User: The target is a bacterial toxin of the BrnT family, possibly a single domain of it, and the binder is a nanobody.

Target: MIYEWDKAKRLKNIAKHELDFVDADLVFESLEKVTVEVTRAIDKEIRYADFAKVKGKILKFVYTMRKKRIRCISFRIASQNERKCYEKAKNS

Starting binder: QLQLVESGGGLVQAGGSLRLSCTASGSIYGAGWFRQGPGKEREFVAVIIGSGGSTQYVDSVKGRFTISRDNAKNTLYLQMNSLKSEDTAVYYCAARTYGDIRAAYWGKGTRVTVSS

A model of the two together, with the target as the first chain:
Amino acid sequence: MIYEWDKAKRLKNIAKHELDFVDADLVFESLEKVTVEVTRAIDKEIRYADFAKVKGKILKFVYTMRKKRIRCISFRIASQNERKCYEKAKNS
Amino acid sequence: QLQLVESGGGLVQAGGSLRLSCTASGSIYGAGWFRQGPGKEREFVAVIIGSGGSTQYVDSVKGRFTISRDNAKNTLYLQMNSLKSEDTAVYYCAARTYGDIRAAYWGKGTRVTVSS
Repeated sequence: MIYEWDKAKRLKNIAKHELDFVDADLVFESLEKVTVEVTRAIDKEIRYADFAKVKGKILKFVYTMRKKRIRCISFRIASQNERKCYEKAKNS
Repeated sequence: QLQLVESGGGLVQAGGSLRLSCTASGSIYGAGWFRQGPGKEREFVAVIIGSGGSTQYVDSVKGRFTISRDNAKNTLYLQMNSLKSEDTAVYYCAARTYGDIRAAYWGKGTRVTVSS
């Protein structure tokens, strides 16, 4: 897998969310992740969100994918509602 | 469709060692071992993820078990040392592949029995 990102977006993500795209593989490769499509009407590509537990927290990683290339869009701690949805999906 | 085949299980005396192997039919990323003891729920044992090969273990096996992989052979390993009767379980490997970002694939399991 090749992870790619815009440098300015990486720095903005760190400043806003205190998470770095270099660690997104901890979510993407997680065996316990939940993946949903989050493509917006304006998007030119399909977007996915992966949710996984990492060091006791549920993280959300948003990306697009072409072949073996993953373009990082955002990486943050999941909201309380998103965490609840993750736990419900894992218990089903 | 990815196929995973575990091997290396068997009967071993407490304090002994076993090495489990899991051979995949294709390239894998994000892979790990789970186990299910008699009358118990399946539990996480070990995982290896990321390009740097980051590992994580359940506390009860830290220092005794080592997960590793050989990407050229599409093979995942679990070296189990200092085995205890509590380690008796069916061990399952699980992995992700490039062709399906949503699903993890599971092997059929290999039985490990640790006798006193």

Where is the site?

Model: It centres on the target's stretch from D25 to T35, which mixes charged and nonpolar residues. The structures, and the binding outcomes judged from them, are computed rather than measured.

User: Binder A104 grazes target L31. Does A to S at position 104 affect binding?

Model: It seems to: predicted binding weakens. No reliable pose emerges, but a hydroxyl may be a poor neighbour for leucine. The starting design stays.

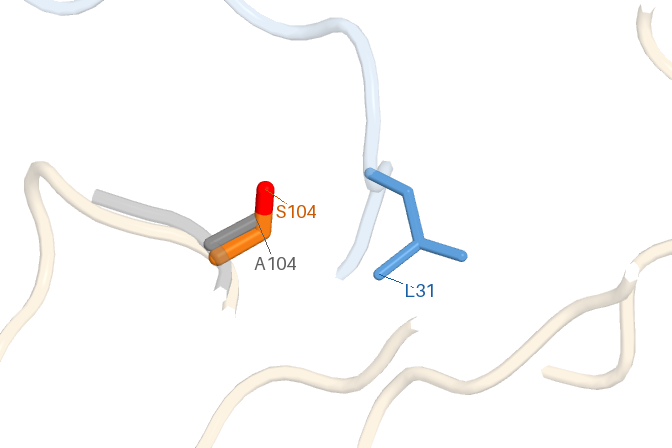
A to S at position 104 beside target L31, with the old side chain gray, the new one orange and target residues blue. These views use one predicted model apiece and draw its polar contacts as dashes; the text follows the consensus of the predictions, so the two can differ.

User: Binder Y29 rests on target M1, F28 and E29, while R102 touches target T35 and hydrogen-bonds to its backbone. Does Y to L at position 29, with R to Y at position 102, improve binding?

Model: Yes, predicted binding improves greatly, and both mutations carry forward. L29 keeps the same partners, Y102 lies against T35, and binder I101's backbone hydrogen bond moves from target K33 to T35. Removing a positive charge near K33 may help, though neither mutation can be credited alone.

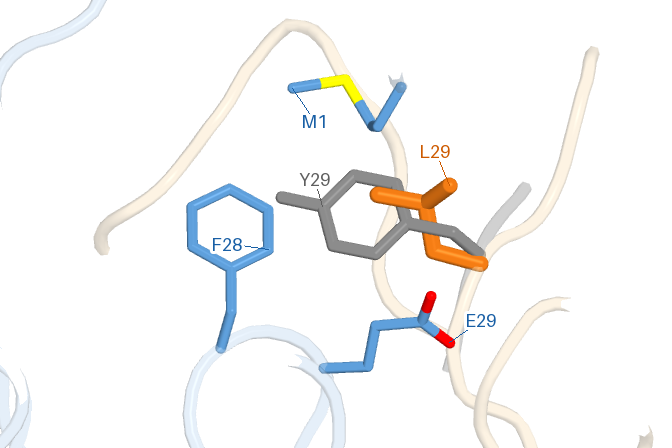
Y to L at position 29, with target M1, F28 and E29.

User: Binder G30's backbone hydrogen-bonds to target E29. Summarise the consequence of G to S at position 30.

Model: Reduced binding is predicted. Serine touches E29 and bonds to its backbone instead. Binder F34 and S51 gain contacts, but binder R96 stops packing against target S30. A side chain here probably disturbs a close fit.

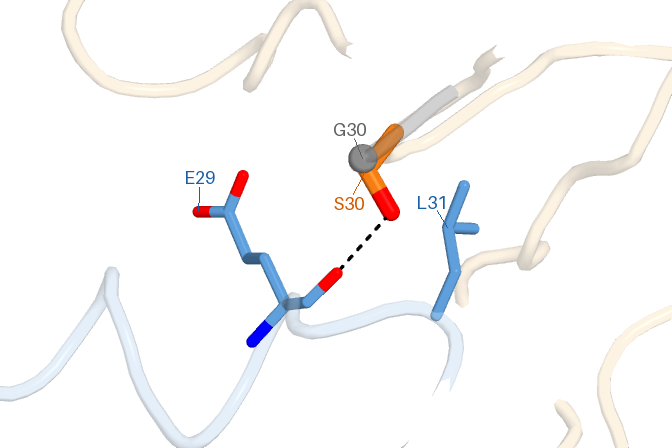
G to S at position 30, with target E29 and L31.

User: Binder Y102 lies against target T35. What's the outcome of Y to T at position 102?

Model: A large predicted reduction. Threonine still touches T35, and binder I101's backbone bond returns to target K33. The tyrosine ring likely covers this surface better than a short side chain.

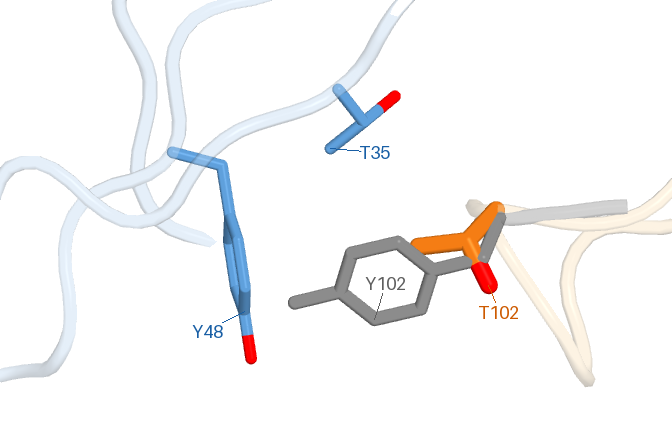
Y to T at position 102, with target T35 and Y48.

User: Binder S54 skims target L26, and Y102 meets target T35. Does S to T at position 54, with Y to W at position 102, make a weaker binder?

Model: Yes, a much weaker one in the prediction, with no dependable pose. Tryptophan may be too bulky, but the threonine could also contribute.

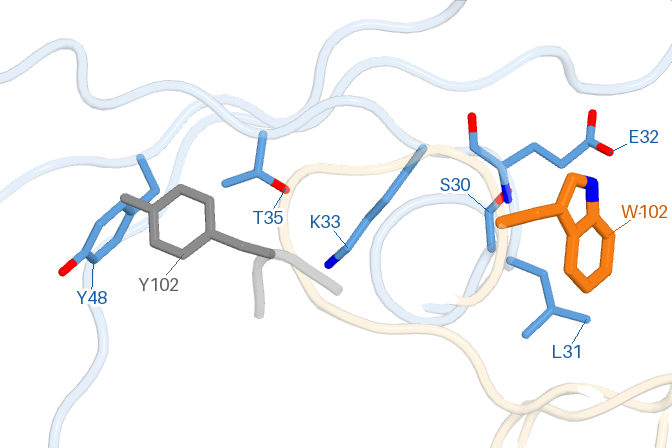
Y to W at position 102, overlaid on the earlier design's pose, with target K33, T35 and Y48.

User: Binder G30 and G50 both hydrogen-bond to target E29 through their backbones. Tell me whether G to H at position 30, with G to N at position 50, affects binding.

Model: It seems to: predicted binding weakens sharply, and the binder's placement becomes uncertain. Either added side chain might keep E29 away from the backbone.

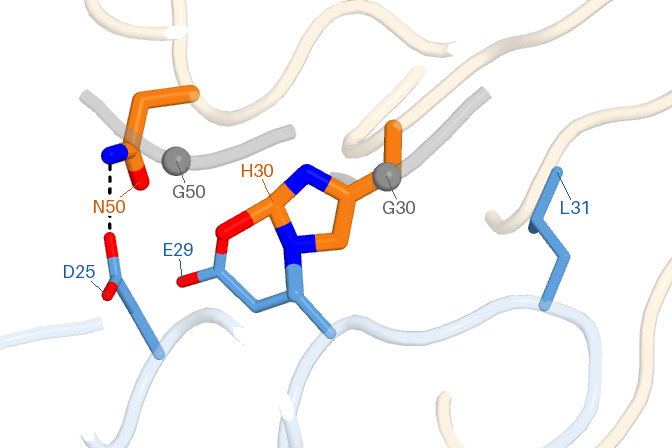
G to H at position 30 and G to N at position 50, with target D25, E29 and L31.

User: Binder A104 only just reaches target L31. Does A to V at position 104 improve on the best design so far?

Model: Yes, predicted binding improves, and V104 is kept. Valine packs against L31, although binder I101 loses its backbone bond to target T35. Together with the serine result, this suggests that L31 favours more nonpolar surface here.

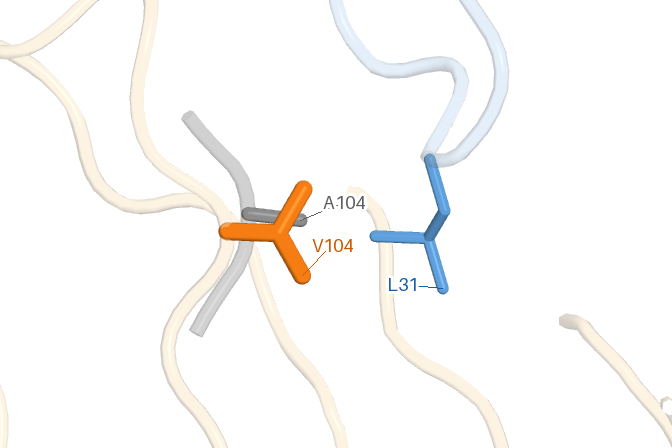
A to V at position 104, with target L31.

User: Binder L29 now touches target M1 and E29, and G30 bonds to that glutamate. Summarise the consequence of L to I at position 29 with G to E at position 30.

Model: Greatly reduced predicted binding, without a trustworthy pose. The new glutamate may repel E29, and isoleucine's branching may also fit poorly.

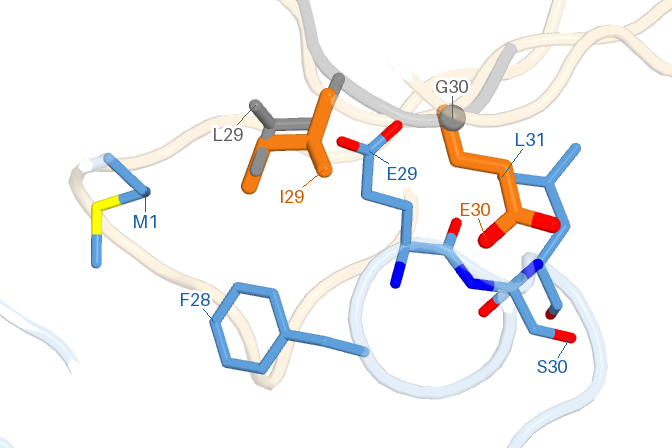
L to I at position 29 and G to E at position 30, overlaid on the earlier design's pose, with target M1, F28 and E29.

User: Binder I49 sits against target L26 and E29. What's the outcome of I to K at position 49?

Model: A predicted reduction. Lysine keeps L26 and forms a salt bridge with target D25, but loses E29, while binder S51 loses its backbone bond to D25. The charge pair apparently cannot repay those losses.

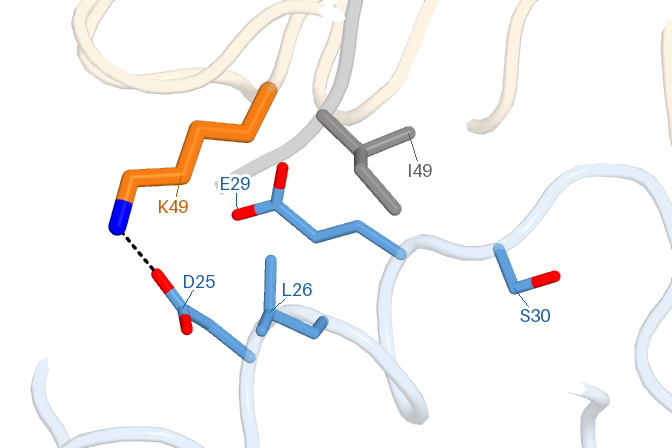
I to K at position 49, with target D25, L26 and E29.

User: Binder Y98 touches target M1. Does Y to L at position 98 make a weaker binder?

Model: No, a stronger one is predicted, and L98 joins the best design so far. It nestles among target I2, F28, M65, K68 and I70, while both it and binder L29 leave M1. Leucine probably fits a mostly hydrophobic pocket that the longer, polar-tipped tyrosine does not.

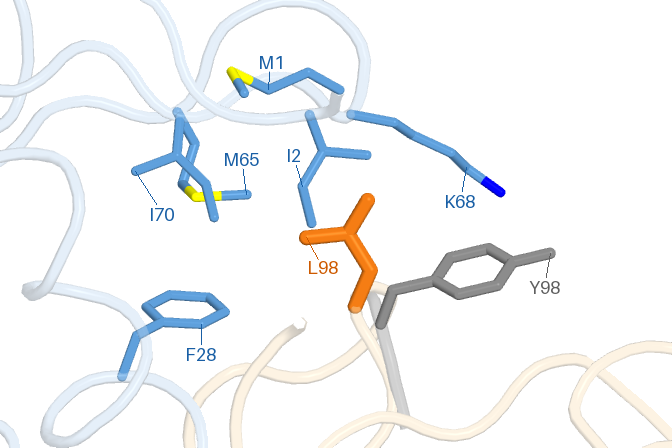
Y to L at position 98, with target M1, I2, F28, M65, K68 and I70.

User: Binder G50 bonds to target E29. Binder R96 contacts target E29, S30, L31 and the like-charged K33, hydrogen-bonding to the S30 and L31 backbones. Does G to Y at position 50, with R to Q at position 96, affect binding?

Model: It seems to: predicted binding falls steeply, and no pose is convincing. Glutamine may be too short to make arginine's bonds, or tyrosine may crowd E29.

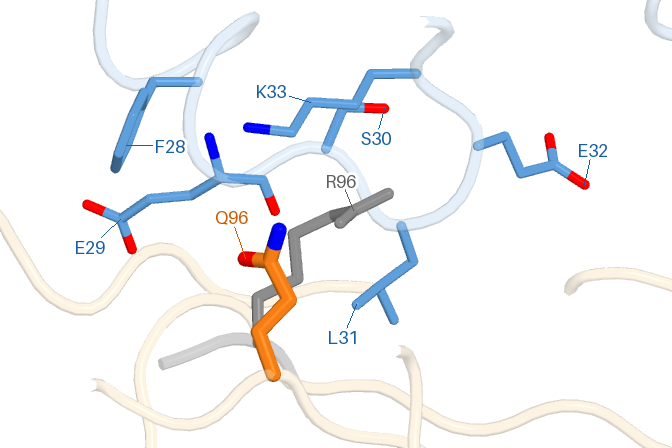
R to Q at position 96, with target E29, S30, L31 and K33.

User: Binder L29 now rests on target F28 and E29, and G30 bonds to the latter. Does L to I at position 29, with G to N at position 30, beat the best design so far?

Model: No, predicted binding declines greatly, leaving the pose unresolved. Crowding at position 30 is again plausible, though isoleucine's share is unknown.

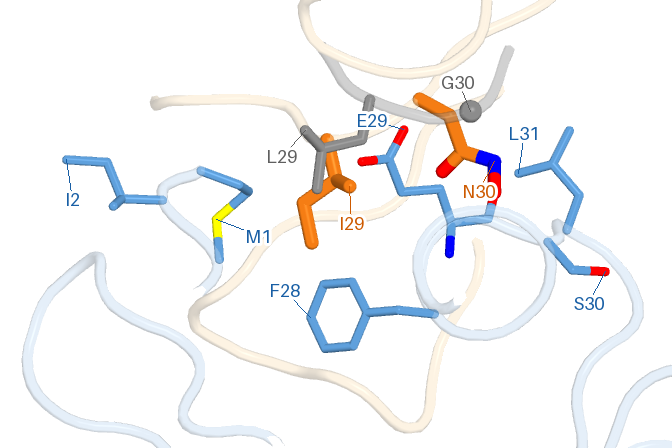
L to I at position 29 and G to N at position 30, with target F28, E29 and S30.

User: Binder I49 contacts target L26 and E29, and L98 fills the pocket by target F28. Summarise the consequence of I to K at position 49 with L to D at position 98.

Model: Greatly reduced binding is predicted. K49 forms a salt bridge with target D25, and D98 another with target K68. However, most pocket contacts vanish, as do the hydrogen bonds from binder S51 to D25 and from binder R96 to target L31. The drop exceeds that of lysine alone earlier, suggesting that the pocket needs nonpolar packing.

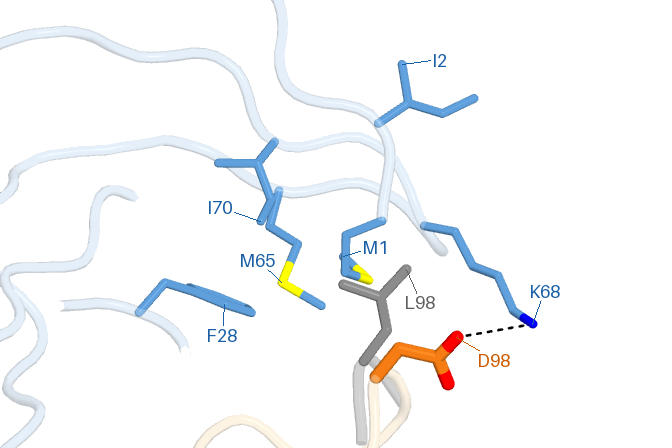
L to D at position 98, with target M1, F28, M65 and K68.

User: Binder G30 bonds to target E29, and A94 brushes target L31. What's the outcome of G to N at position 30 with A to I at position 94?

Model: A large predicted reduction. Either larger residue could obstruct the approach, but there are no reliable contacts to show which.

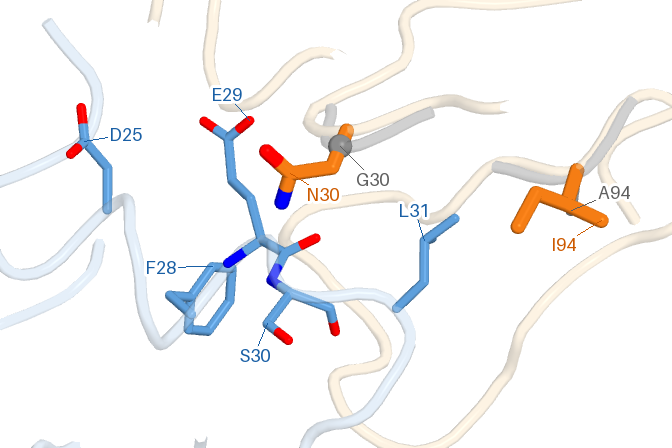
G to N at position 30 and A to I at position 94, overlaid on the earlier design's pose, with target E29 and L31.

User: Binder S51 hydrogen-bonds to target D25 through both backbone and side chain. Does S to I at position 51 make a weaker binder?

Model: No, predicted binding is about the same, so S51 stays. Isoleucine keeps the backbone bond and touches target Y3, perhaps offsetting the lost hydroxyl bond.

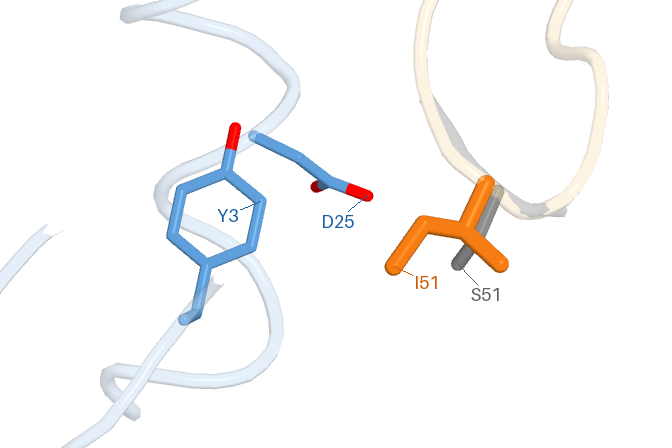
S to I at position 51, with target Y3 and D25.

User: Binder L29 meets target F28 and E29, while I101 sits among target F28, T35, Y48 and M65. Tell me whether L to W at position 29, with I to L at position 101, affects binding.

Model: It seems to: predicted binding weakens severely, with no settled pose. Both positions border F28, so extra bulk or altered branching could spoil the fit there.

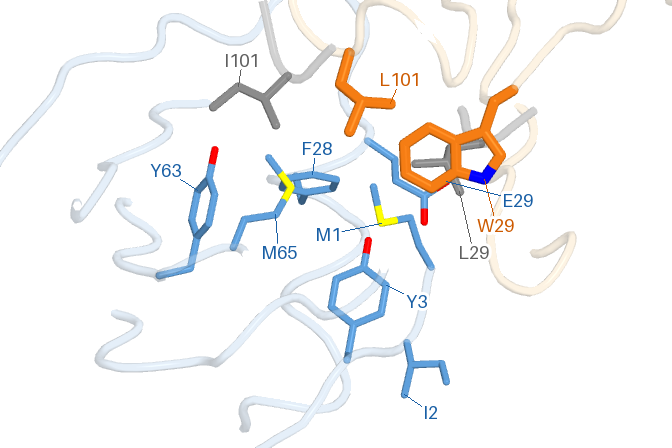
L to W at position 29 and I to L at position 101, with target F28, E29 and M65.

User: Binder G30 bonds to target E29, and G32 lightly touches target L31. Does G to Y at position 30, with G to M at position 32, improve on the best design so far?

Model: No, predicted binding declines sharply, and the binder cannot be placed with confidence. There is probably too little room for one or both side chains.

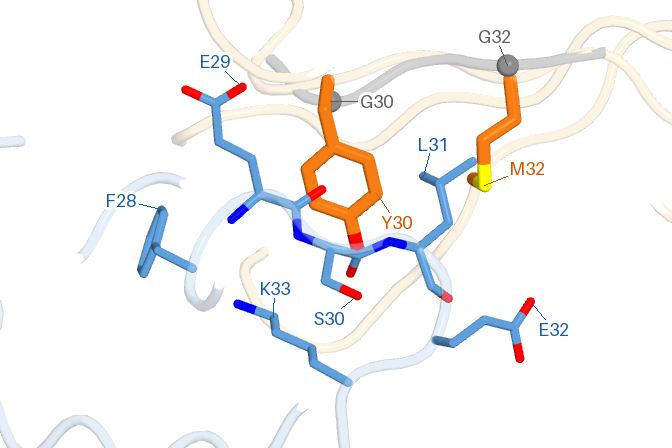
G to Y at position 30 and G to M at position 32, overlaid on the earlier design's pose, with target E29, S30 and L31.

User: Which variant is best overall?

Model: The one combining L29, L98, Y102 and V104. Its modelled interface is confident, and it is predicted to bind far better than the start.

Final binder: QLQLVESGGGLVQAGGSLRLSCTASGSILGAGWFRQGPGKEREFVAVIIGSGGSTQYVDSVKGRFTISRDNAKNTLYLQMNSLKSEDTAVYYCAARTLGDIYAVYWGKGTRVTVSS

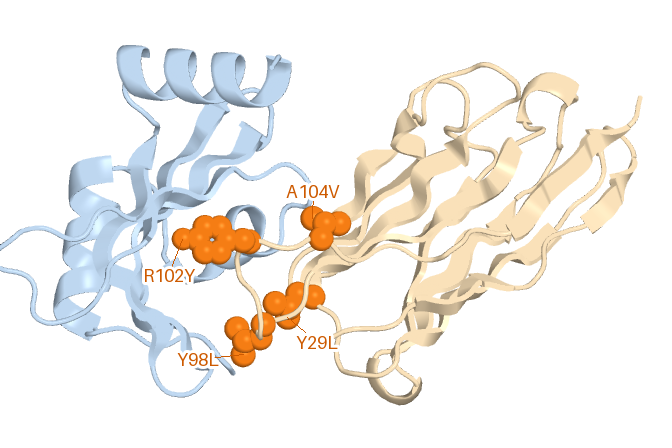
The final complex, with the target pale blue, the binder pale orange and side chains that differ from the start as orange spheres.

User: What does this target want from a binder?

Model: The predictions favour well-fitted nonpolar packing: leucine at binder position 98 in the pocket around target F28 and M65, valine at 104 against target L31, and tyrosine at 102 over target T35. Isoleucine suits position 49, while 51 accepts serine or isoleucine. Binder L29, F34, V47 and I101 add packing, and G50 and R96 supply hydrogen bonds, though no variant isolates their contributions.

They also favour glycine at 30, close against target E29, since every variant replacing it fares worse, although only serine is tried alone. They disfavour serine at 104, threonine at 102, and trading hydrophobic contacts at 49 or 98 for salt bridges.